User: The target is a LysR-family transcriptional regulator from Gammaproteobacteria.

Target sequence: MENYSRANTGIDLNLIPVFIEIVRCGSMAKASVRLEMSRPAVSLALKRFNQLFDEPLFIRKGLYLEPTKKALELTHSLEQLMADIHHNIGAVNAEAEMV

Starting binder: PVHLSDDELDALYDEIIDLLENEYGISEEDLAEAFEGNGGNPTAEIAVYRRLIREKGDIKDEVYEKLVIFNSAQFGISADEVRAILAQ

Co-folded model of the target and the binder:
């Protein structure tokens, strides 16, 4: 299915920290400050991230935006993957210093 | 600085975006492009709102007051500091 190739296989991994930060902060405005991104940039990044999925990651309840169960599960998985990446980079650096 | 809950801050942002689109024809994408490289900087972000609105017309009272409240609460700076930047 070549029609899905580069766009689907070239997922913008920079969207992941934005999604995680929105879930952590519970606010796109606070996430924008912590990420040092403009509020519109955060909003557009979340829209692009949501397009990767067939169902919504957030539901509005009154004034606040609530992550779905899928969004919470995804956040936990992505946080673990990010932690594993950082750990592996740190392990390489620690081995180099032991020479 | 003005204090808002997280949900009040996000709701206020949505009101501002609706007003910018309806009153001035300024889209969220227009804002994001104008902010490029300056996200998270209070002075630069407030100046972008000021510039884009003034290119279209005078800053209407409702839009002005919402921008003051929003940027004060978002960045933790005083309303007077936001007004000073908007006045430049």
């Amino acid at each position: 299915m070549e029609n899905y190739s580069r766009a689907n296989t070239g997922i913008d991994l920079n969207l992941i920290p934005v999604f995680i930060e929105i879930v952590r902060c519970g606010s796109m405005a606070k996430a924008s400050v912590r990420l040092e991104m403009s509020r519109p940039a955060v909003s557009l990044a979340l829209k692009r991230f949501n397009q990767l999925f067939d169902e919504p990651l957030f539901i509005r309840k009154g004034l606040y935006l609530e992550p779905t169960k899928k969004a919470l599960e995804l956040t936990h998985s992505l946080e673990q993957l990010m932690a594993d990446i950082h750990h592996n980079i740190g392990a390489v650096n620690a081995e180099a210093e032991m020479v | 600085p003005v204090h808002l809950s997280d949900d009040e801050l996000d709701a206020l942002y949505d009101e501002i975006i609706d007003l910018l689109e309806n009153e001035y024809g300024i889209s969220e994408e227009d804002l994001a492009e104008a902010f490029e490289g300056n996200g998270g900087n209070p002075t630069a972000e407030i100046a972008v709102y000021r510039r884009l609105i003034r290119e279209k017309g005078d800053i209407k009272d409702e839009v002005y007051e919402k921008l003051v409240i929003f940027n004060s609460a978002q960045f933790g700076i005083s309303a007077d500091e936001v007004r000073a930047i908007l006045a430049q």

Reply: All structures and binding effects here are computed, and would need experiments to confirm them.

User: What does E28→A + Q74→F do to the binder?

Reply: Predicted affinity is about the same, so the start remains the reference. A28 gives up a salt bridge to target K47, a hydrogen bond to S43 and contact with P40. F74 settles against target A29 and V33, which glutamine only grazes, so a gain may offset a loss.

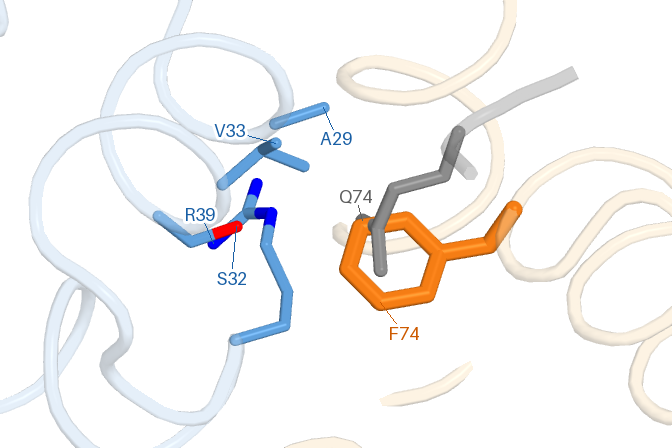
Q74→F, old side chain gray and new orange, with target A29, S32, V33 and R39 in blue. These views use one predicted model apiece and draw its polar contacts as dashes; the discussion ignores those that don't recur across predictions.

User: And L9→S + D10→S + L31→P?

Reply: This is predicted to be harmful. D10 hydrogen-bonds to the target backbone at M28 and A29 and pairs with R39; S10 loses all of that. S9 trades target A29 for a hydrogen bond to R39. P31 still meets target P40 but may strain its own helix, so the blame could be shared.

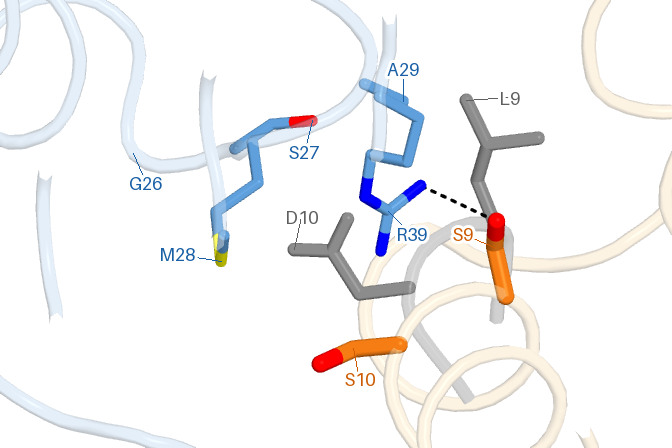
D10→S and L9→S near target M28, A29 and R39.

User: What about D14→W + F35→M + G40→V?

Reply: Predicted affinity is higher, making this the reference. W14 exchanges a salt bridge to target R60 for packing against M28. M35 keeps phenylalanine's contacts with target S38 and P40, while V40 gives a binder loop a side chain to rest on target E36. Their contributions are not separated here.

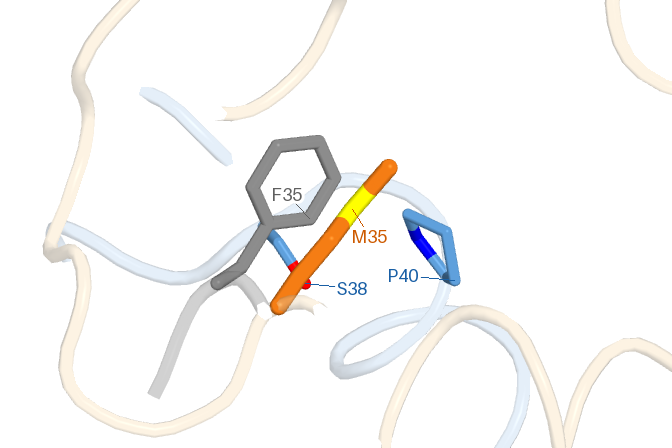
F35→M beside target S38 and P40.

User: How does L9→I + W14→D fare?

Reply: It is expected to enhance affinity and becomes the reference. D14 leaves target M28 and recovers the R60 salt bridge, suggesting that tryptophan was only a passenger. I9 lies against target A29 as leucine does, and binder Q74 now contacts that alanine and hydrogen-bonds to its backbone.

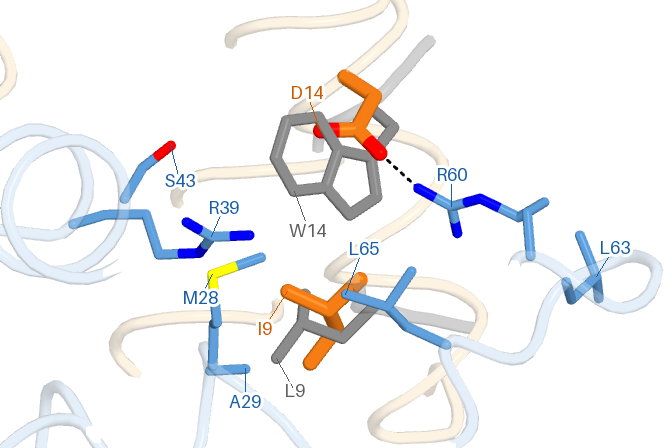
W14→D and L9→I with target M28, A29 and R60.

User: What happens with M35→F + N71→L?

Reply: The calculation disfavors it. F35 touches target S38 and P40 just as methionine does, and position 71 has no stable target contact either way. Binder Q74 loses its packing against target A29. Flexible methionine may fit better, or L71 may disturb the binder's fourth helix.

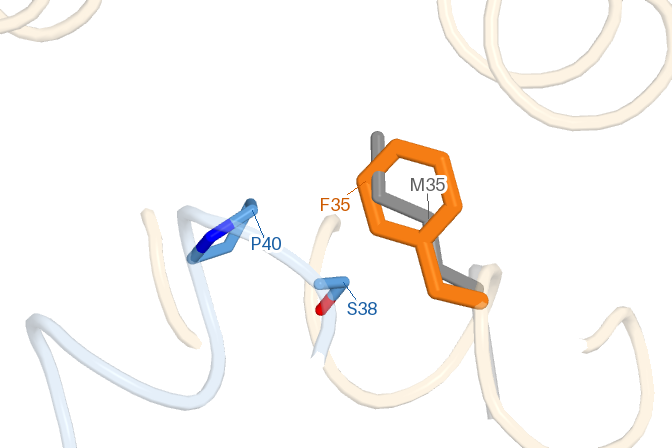
M35→F beside target S38 and P40.

User: And Y13→L + E29→F?

Reply: Predicted affinity is much lower. L13 retains target R39 and P40 but loses S43, and F29 only brushes target L44, where glutamate packs. Binder I9 also loses target A29, and binder E28 and A32 lose P40. Tyrosine's larger ring may help seat both helices, though F29 could contribute.

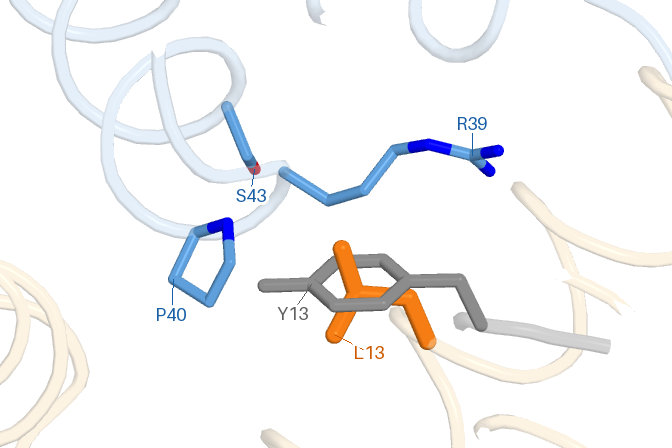
Y13→L with target R39, P40 and S43.

User: What does D7→H + E45→N do?

Reply: The pair is predicted to be helpful and gives the new reference. H7 keeps aspartate's contacts with target L63 and Y64. The shorter N45 largely withdraws from target S38, while binder G39 gains a backbone-to-backbone hydrogen bond with that serine. Asparagine may make room for the loop, but its effect is not isolated.

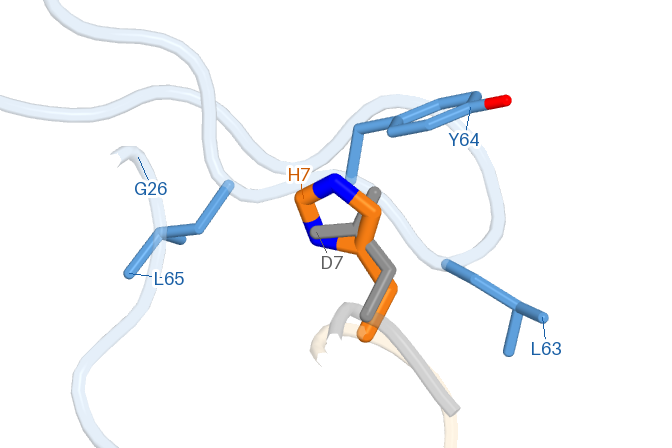
D7→H beside target L63 and Y64.

User: How about D6→S + Y13→R + E28→D?

Reply: By the model, this variant is far less likely to bind. No reliable pose emerges, so only the old contacts offer clues. S6 cannot keep the salt bridge to target K30, D28 may be too short for target K47, and R13 would bring positive charge near target R39.

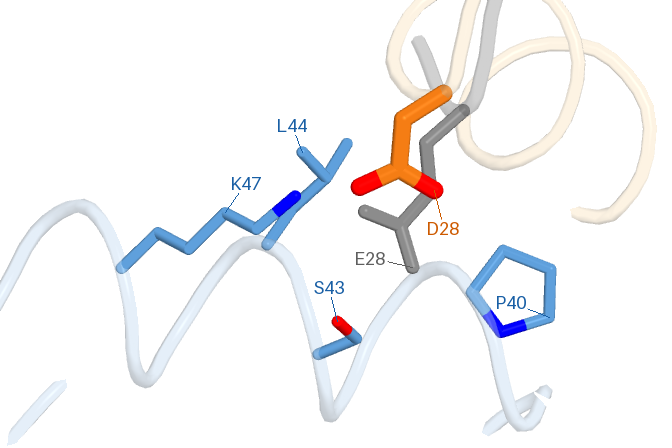
E28→D, overlaid on the reference pose, with target P40, S43, L44 and K47.

User: And M35→Y + N45→Q?

Reply: This is expected to reduce affinity. Y35 keeps target S38 and P40, but the longer Q45 moves against S38 and binder G39 loses its backbone hydrogen bond. Either larger side chain might crowd the loop.

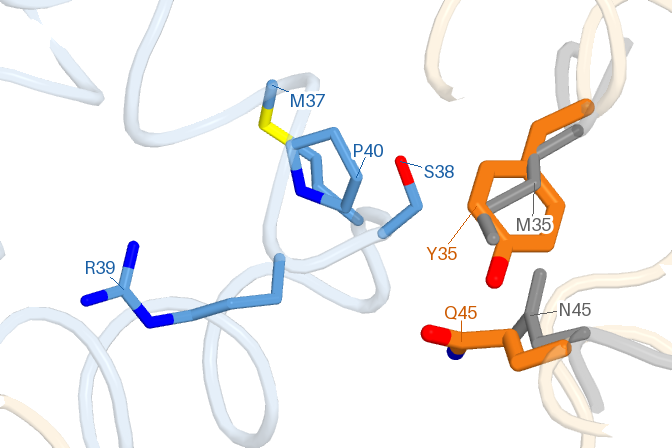
M35→Y and N45→Q near target S38 and P40.

User: What comes of H7→D + Q74→Y?

Reply: It is predicted to be harmless, without displacing the reference. D7 still meets target L63 and Y64. Y74 swaps the hydrogen bond to target A29 for one to S32 and adds packing against V33 and R39. However, binder G39 loses its hydrogen bond and binder F70 loses target R39, perhaps cancelling the gains.

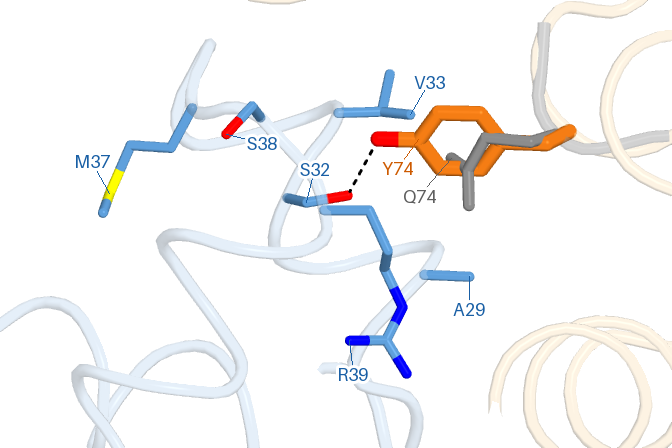
Q74→Y among target A29, S32, V33 and R39.

User: What about H7→I + A32→F?

Reply: The calculation shows no clear preference, so the reference stays. I7 takes over histidine's contacts with target L63 and Y64, while position 32 shifts from target P40 to A41 and L44. The added hydrophobic bulk seems tolerated but unrewarded.

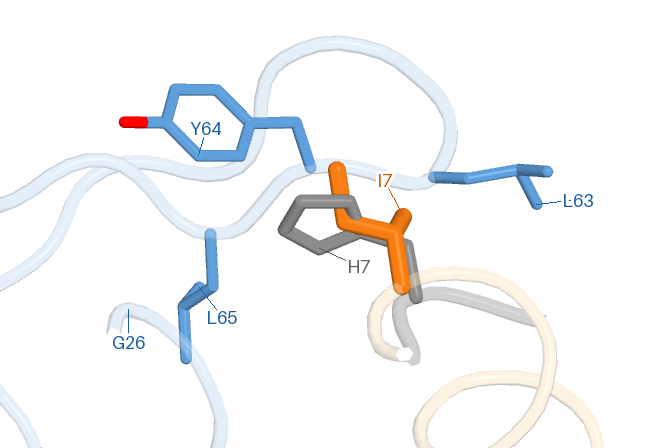
H7→I beside target L63 and Y64.

User: And H7→T + Y13→Q + V40→E?

Reply: Predicted affinity falls sharply. The binder cannot be placed with confidence, leaving the new contacts unknown. Q13 removes the ring that lies against target R39 and P40, and E40 could repel target E36. T7 seems a weaker suspect, since several side chains fit beside target L63 and Y64.

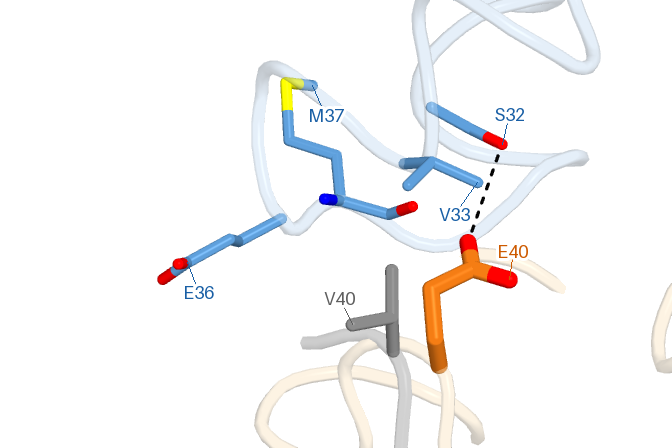
V40→E with target V33, E36 and M37.

User: How does E28→F + G39→Y + Y49→V compare?

Reply: The model makes it less likely to bind. F28 lies along target S43, L44 and K47 without glutamate's polar bonds, although binder E29 picks up the K47 salt bridge. Y39 replaces glycine's backbone hydrogen bond with packing against target E36, M37 and S38, and V49 loses a marginal contact with target P40. Packing may be a poor substitute for those bonds.

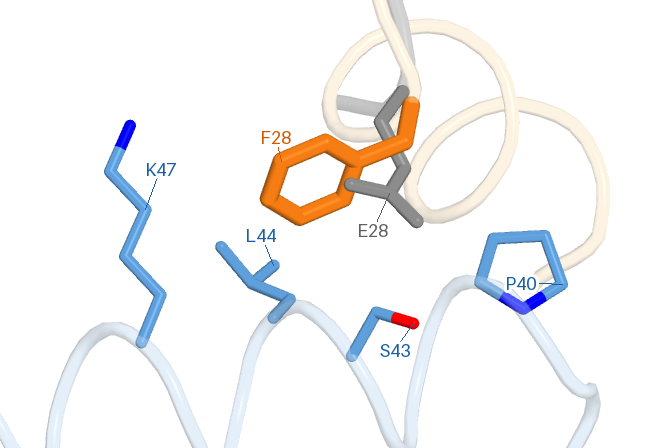
E28→F alongside target S43, L44 and K47.

User: What does E8→K + I9→V + V40→L do?

Reply: Expected affinity hardly moves, and the reference holds. K8 reaches target L63, V9 keeps target A29, and L40 touches target V33 as well as E36. Losing the hydrogen bond from binder G39 may offset the extra packing.

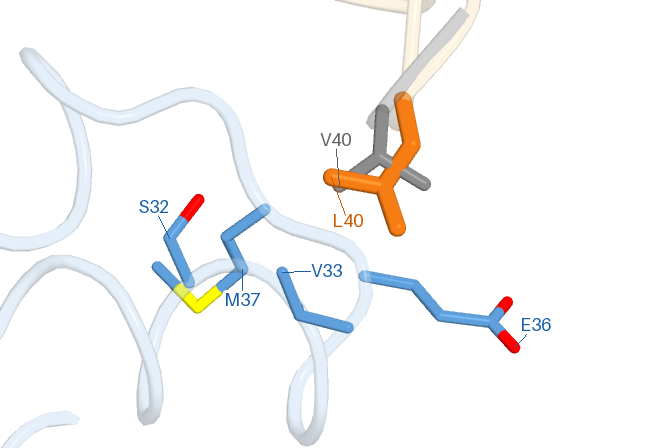
V40→L near target V33 and E36.

User: And V40→G + D58→E?

Reply: This is predicted to be harmless but is not carried forward. G40 gives up most contact with target E36, while position 58 has no stable target contact before or after. Valine therefore seems dispensable in this setting.

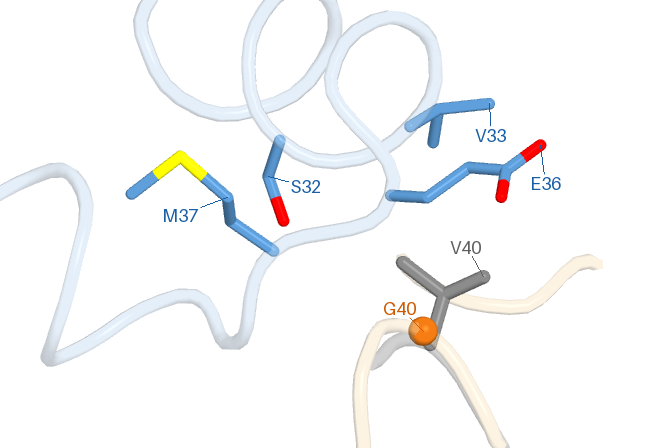
V40→G near target E36 and M37.

User: What about H7→D + L67→F?

Reply: It is disfavored by the calculation, and the contacts do not explain why. D7 retains target L63 and Y64, and neither residue at 67 steadily engages the target. Since H7→D also appears in a neutral variant, F67 may be upsetting the binder's own packing, but that is uncertain.

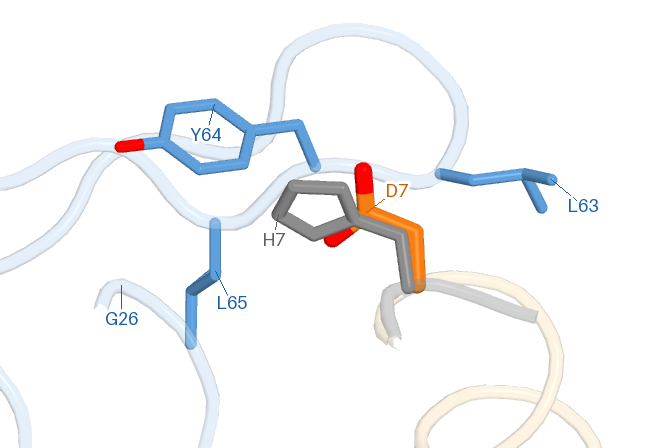
H7→D beside target L63 and Y64.

User: Which design is best overall?

Reply: The one carrying D7→H + L9→I + F35→M + G40→V + E45→N, which the calculation favors far above the start.

Its sequence: PVHLSDHEIDALYDEIIDLLENEYGISEEDLAEAMEGNGVNPTANIAVYRRLIREKGDIKDEVYEKLVIFNSAQFGISADEVRAILAQ

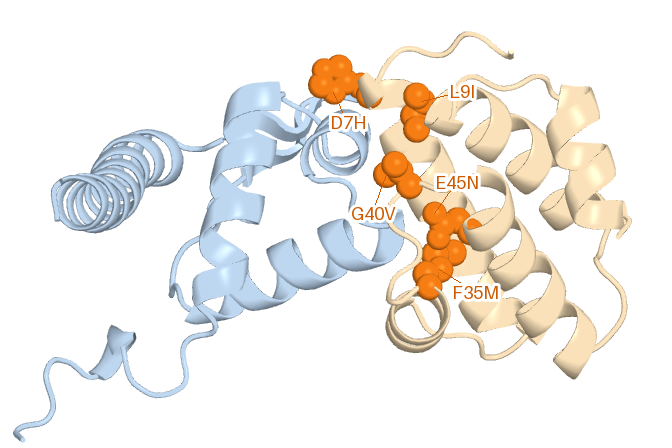
The whole complex, target pale blue and binder pale orange, with side chains that differ from the start as orange spheres.

User: What does this target want from a binder?

Reply: The predictions favor acidic side chains facing the target's basic ones: binder D6, D10, D14 and E28 pair with target K30, R39, R60 and K47, respectively. Binder D10 also hydrogen-bonds to the target backbone.

Around target P40, they favor a nonpolar cradle of binder Y13, L31, A32 and flexible M35, with an aliphatic residue at 9 against target A29. Binder G39 and a short N45 accompany the backbone hydrogen bond to target S38. Binder positions 7, 40 and 74 appear more permissive.

Above all, the predictions argue against replacing binder Y13: every variant doing so fares far worse, though each carries other substitutions. With the same caveat, they discourage removing the D10 carboxylate, putting aromatic rings at 35 or 39, and adding hydrophobic bulk at 67 or 71.